Engineer: How does the starting design sit on its target, the 4'-phosphopantetheinyl transferase superfamily protein from Brevibacterium antiquum?

Target: MLNAADQPILTGAAREPLWSQGFLGSITHSRGWCKVAVAQEGVLDYLGIDVEVAALIPENVARTIHSPDELRNAADQVQLADLTSVVIFSAKESVFKAYFQATTIKLAFSQIHMTLDGDGSFWASLAHSDLPSRFSSIAGAWTISEGYVMTAAFQLKS

Starting minibinder: MKYHLLLIRRKGGKVVFHSAETDDERVADLLLSAFRRIAASDDDDFDIDDLGFSPEEIEALRKKMSKNRDAFARLFSRLFRRLRR

Analyst: The binder's first strand pairs with the target's backbone from Gly32 to Gln40. Its first helix meets target Ile9, Leu10 and Phe23, and its third covers a largely hydrophobic surface including target Met150, Ala152 and Phe154. All structures and binding effects here are computed estimates, not measurements.

Engineer: What happens with the binder mutations leucine 6 to phenylalanine and phenylalanine 72 to isoleucine?

Analyst: The variant is less likely to bind, by the model. On the first strand, Phe6 keeps leucine's contacts. On the third helix, Ile72 keeps target Met150 but trades Thr143 and Ala152 for Lys35. Either mutation could be responsible, and the start remains the incumbent.

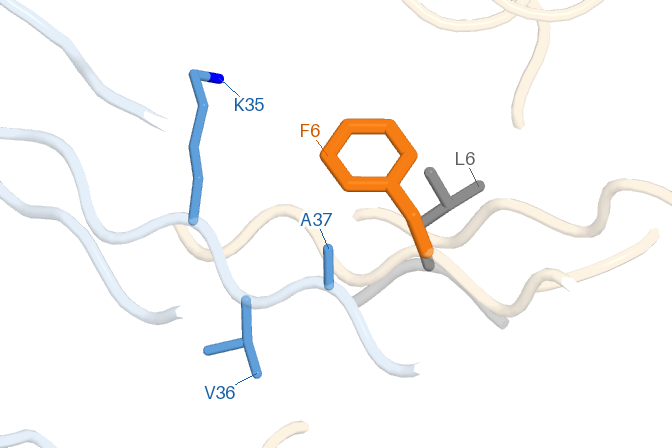
Leucine 6 to phenylalanine beside target Lys35, Val36 and Ala37, with the old side chain gray, the new orange and the target blue. Dashes in these pictures mark polar contacts in a single prediction; the text follows the consensus of the predictions, so the two can differ.

Engineer: And methionine 1 and lysine 2, both to phenylalanine?

Analyst: Predicted binding becomes far less likely. Both residues keep their contacts around target Trp33, so the cause is unclear, although elsewhere binder Ser41 loses its hydrogen bond to target Gln40.

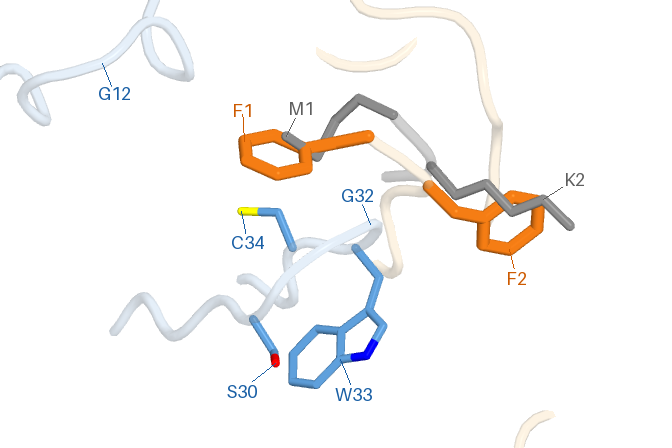
Methionine 1 and lysine 2 to phenylalanine, near target Gly32, Trp33 and Cys34.

Engineer: What about histidine 4 to glutamate, aspartate 29 to asparagine and phenylalanine 72 to glutamine?

Analyst: This variant is more likely to bind, by the model, and becomes the incumbent. Glu4 replaces a hydrogen bond to target Lys35 with a salt bridge. Gln72 gives up target Thr143 and Ala152 but keeps Met150 and hydrogen-bonds to the backbone of Val36. Asn29, on the first helix, loses a faint contact with target Leu10. The new polar pairings plausibly help, but neither is isolated.

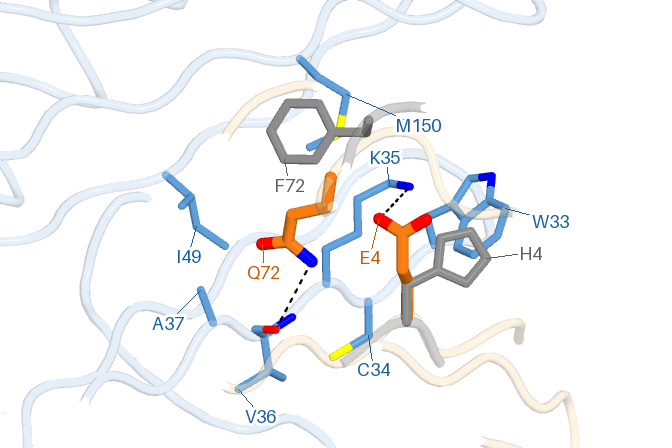
Histidine 4 to glutamate and phenylalanine 72 to glutamine, with target Lys35, Val36 and Met150.

Engineer: How about leucine 6 to valine with phenylalanine 80 to tyrosine?

Analyst: The model rates it more likely to bind, so both carry forward. Val6 keeps its backbone bonds to target Val36 and Val38 but leaves Ala37. Tyr80, on the third helix, retains target Leu156 and loses Phe154. Lost contacts don't explain a gain, though valine's preference for strands may contribute.

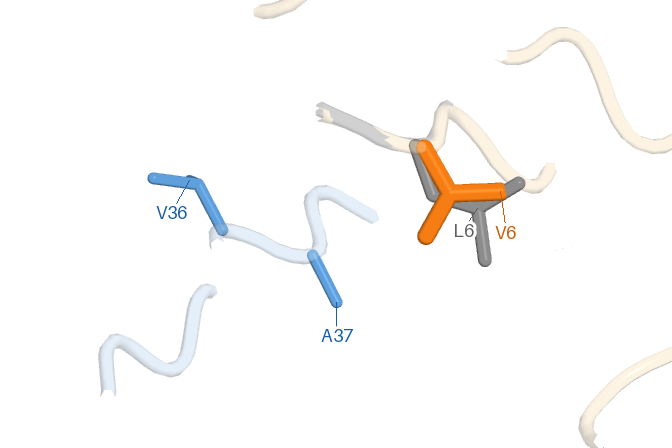
Leucine 6 to valine, beside target Val36 and Ala37.

Engineer: Then valine 6 to tyrosine and glutamine 72 to isoleucine?

Analyst: That pair is less likely to bind than the incumbent, by the model. Tyr6 reaches target Ala37 and Met150, but Ile72 cannot make glutamine's hydrogen bond, and binder Leu75 loses target Trp142, Thr143 and Met150. The ring may be crowding the third helix.

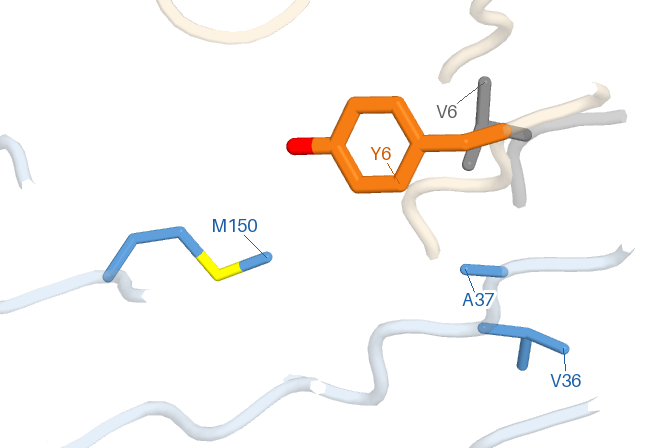
Valine 6 to tyrosine, with target Val36, Ala37 and Met150.

Engineer: What of glutamine 72 to phenylalanine, leucine 75 to tyrosine and leucine 83 to alanine?

Analyst: The modelled chance of binding falls. All three lie on the third helix. Phe72 reaches target Ile49 but forfeits the bond to Val36. Tyr75 hydrogen-bonds to the backbone of target Gly120 and Trp142 while leaving Met150, Thr151 and Ala152, and Ala83 loses target Phe154. The new bonds may not repay the lost hydrophobic cover.

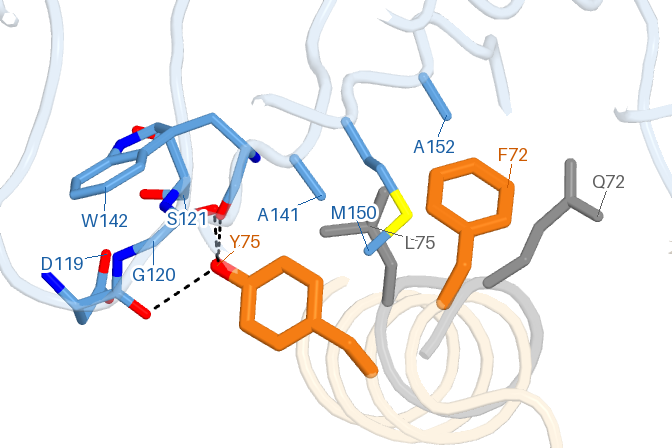
Leucine 75 to tyrosine and glutamine 72 to phenylalanine, with target Gly120, Trp142 and Met150.

Engineer: How does lysine 2 to arginine fare with arginine 9 to tyrosine?

Analyst: It is much less likely to bind, by the model. These strand residues still rest against target Trp33 and Gln40, respectively. Binder Ser41 loses its hydrogen bond to target Gln40, but that hardly explains so large a drop.

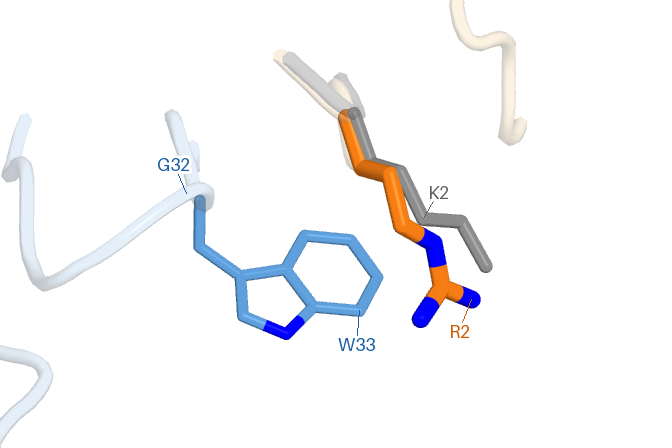
Lysine 2 to arginine, beside target Gly32 and Trp33.

Engineer: And leucine 5 to valine with glutamate 21 to tyrosine?

Analyst: The predicted likelihood of binding is about the same, and the incumbent stays. The shorter Val5 only grazes target Val36, while Tyr21, on the second strand, meets target Trp33 as glutamate does. Both may be tolerated, or their effects may cancel.

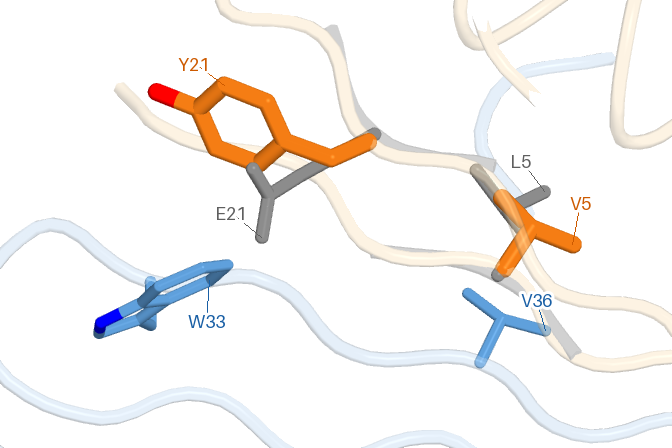
Glutamate 21 to tyrosine and leucine 5 to valine, with target Trp33 and Val36.

Engineer: What follows from lysine 2 to leucine, arginine 10 to glutamine and arginine 82 to tyrosine?

Analyst: Binding is less likely, by the model. Leu2 preserves lysine's contacts, but Gln10 loses the hydrogen bond to target Gly42's backbone. Tyr82, on the third helix, exchanges a salt bridge with target Asp119 and contact with Ser121 for contact with Ala139. Each mutation removes a positive charge, and their effects can't be separated.

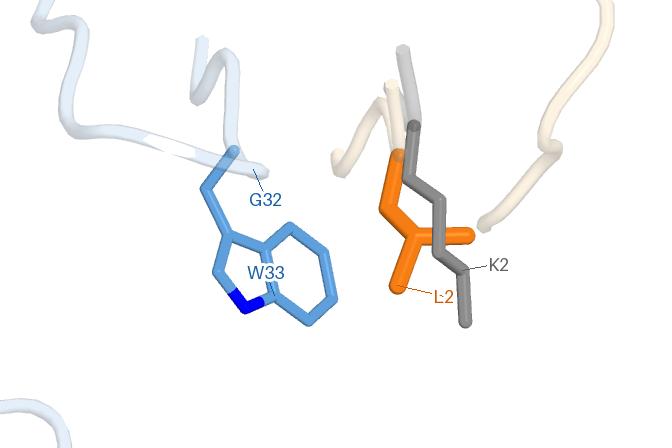
Lysine 2 to leucine, beside target Gly32 and Trp33.

Engineer: What about leucine 7 to alanine and isoleucine 8 to threonine?

Analyst: The model makes this variant far less likely to bind. Ala7 scarcely reaches target Val38, which leucine covers. Thr8 keeps the backbone pairing and contact with target Ala39 but is more polar. The strand probably needs hydrophobic bulk here, for the interface or its own fold.

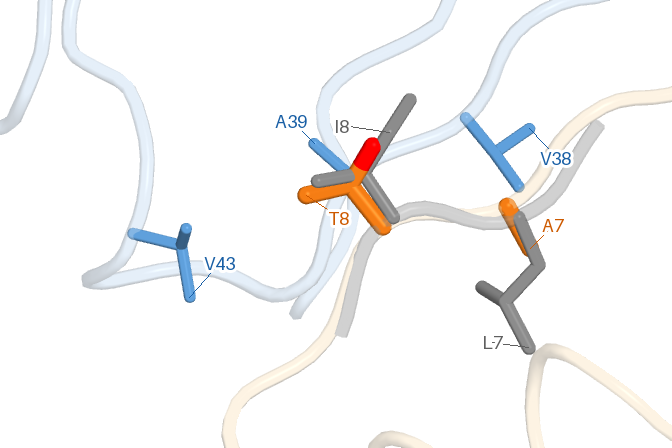
Isoleucine 8 to threonine and leucine 7 to alanine, with target Val38, Ala39 and Val43.

Engineer: And leucine 5 to serine with arginine 9 to leucine?

Analyst: Here binding is much less likely in the prediction. Ser5 hardly meets target Val36, while Leu9 still lies against target Gln40. Valine thins the same Val36 contact with no overall penalty, so serine's polarity or the loss of Arg9 is the likelier cause.

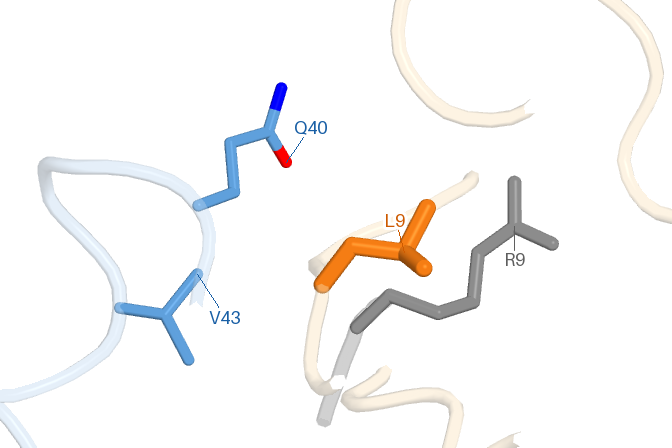
Arginine 9 to leucine, near target Gln40 and Val43.

Engineer: How about valine 15 to isoleucine, glutamate 21 to aspartate and phenylalanine 76 to tryptophan?

Analyst: This combination is less likely to bind, by the model. On the second strand, Ile15 adds target Leu156, while Asp21 loses target Trp33. Trp76 keeps most of phenylalanine's partners but loses target Leu47, and binder Gln72 and Leu75 also shed contacts. The larger ring may disturb how the third helix sits.

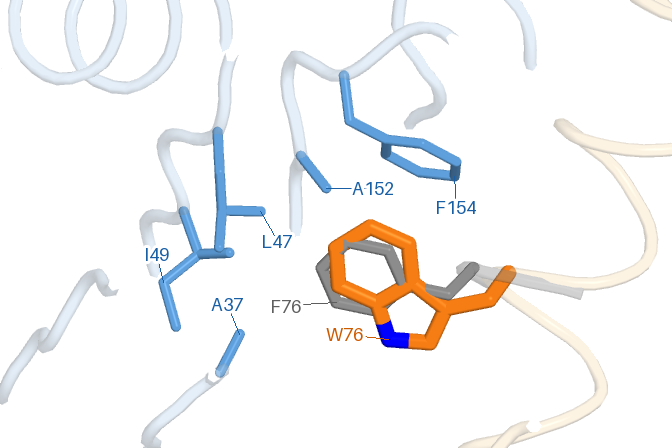
Phenylalanine 76 to tryptophan, among target Ala37, Leu47, Ile49, Ala152 and Phe154.

Engineer: What happens with phenylalanine 76 to leucine and arginine 82 to asparagine?

Analyst: The variant is more likely to bind, by the model, and takes over as incumbent. Leu76 keeps only target Ala152 and Phe154, and Asn82 has no lasting target contact, so the Asp119 salt bridge appears dispensable. Meanwhile, binder Arg78 gains a hydrogen bond to target Asp119's backbone, and binder Leu79 reaches target Ala153. The helix may settle better, though neither mutation can take sole credit.

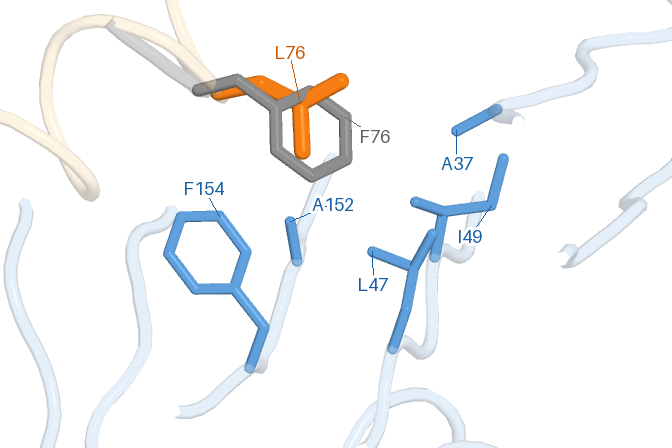
Phenylalanine 76 to leucine, among target Ala37, Leu47, Ile49, Ala152 and Phe154.

Engineer: And isoleucine 8 to alanine, valine 27 to glutamine and glutamine 72 to phenylalanine?

Analyst: The computed likelihood of binding drops. Ala8 loses target Leu44, and Phe72 gains target Lys35 and Ile49 but loses the bond to Val36. Either could matter. Position 27, on the first helix, stays clear of the target, so any effect there is probably indirect.

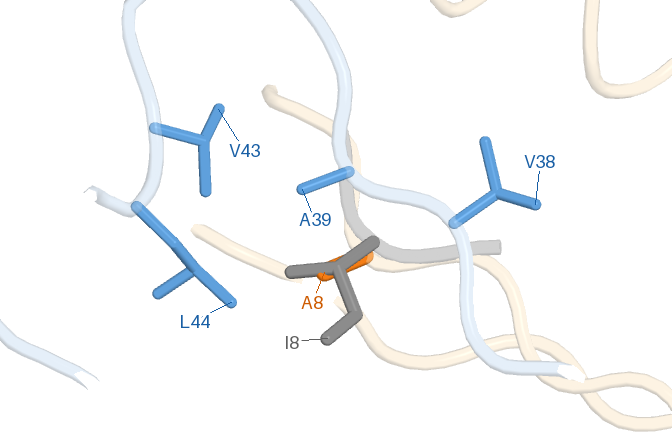
Isoleucine 8 to alanine, with target Val38, Ala39, Val43 and Leu44.

Engineer: What about glutamine 72 to methionine with leucine 79 to tryptophan?

Analyst: It is about as likely to bind, by the model, so the incumbent stands. Met72 trades the hydrogen bond for contact with target Lys35 and Ile49. Trp79 leaves target Ala153 and spreads over Ser121, Ala139 and Ala141, while binder Arg78 loses its bonds to target Asp119 and Gly120. Added surface may offset the lost bonds.

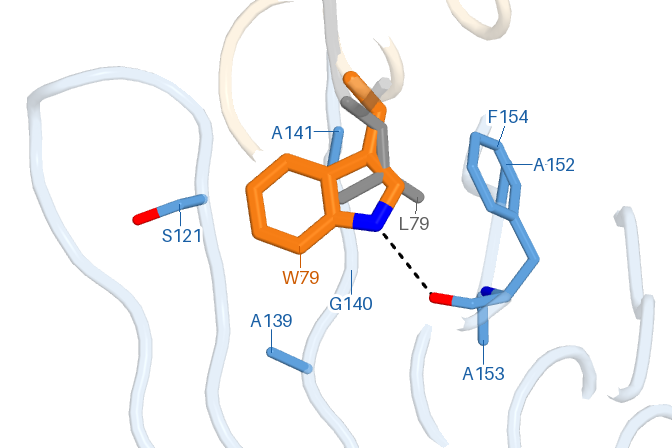
Leucine 79 to tryptophan, with target Ser121, Ala139, Ala141, Ala153 and Phe154.

Engineer: Which design comes out best overall?

Analyst: The one carrying Glu4, Val6, Asn29, Gln72, Leu76, Tyr80 and Asn82. By the model, it is far more likely to bind than the start, with a confidently predicted interface.

Final design: MKYELVLIRRKGGKVVFHSAETDDERVANLLLSAFRRIAASDDDDFDIDDLGFSPEEIEALRKKMSKNRDAQARLLSRLYRNLRR

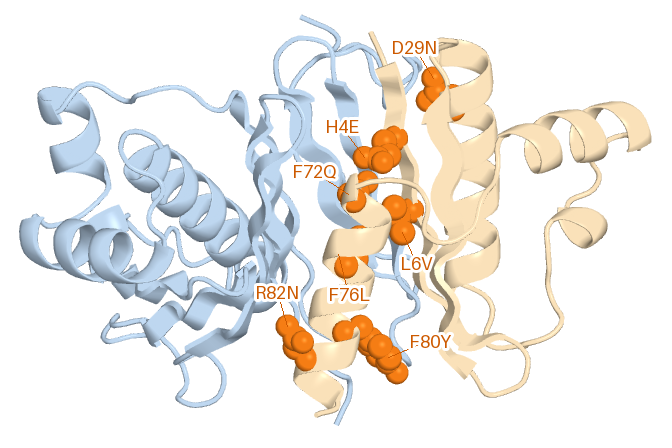
The final complex, with the target pale blue, the binder pale orange and side chains that differ from the start as orange spheres.

Engineer: So what does this target want from a binder?

Analyst: The predictions favor a strand paired with the target's backbone through binder positions 2, 4, 6 and 8. They favor glutamate at 4 opposite target Lys35, compact valine at 6, and hydrophobic side chains at 5, 7 and 8. Binder Lys2 and Arg9 seem worth keeping, since every variant replacing either fares worse, though contacts don't say why.

On the third helix, they favor glutamine at 72 bonding to target Val36, with methionine a possible alternative. Leucines at 75, 76, 79 and 83, with Tyr80, cover the target's surface from Gly140 to Thr143 and Met150 to Leu156, while Arg78 bonds to its backbone.

Since mutations come in groups, the cautions are inferences: avoid aromatics at binder positions 6 and 72, tyrosine at 75, tryptophan at 76, and small or polar residues at 5, 7 and 8.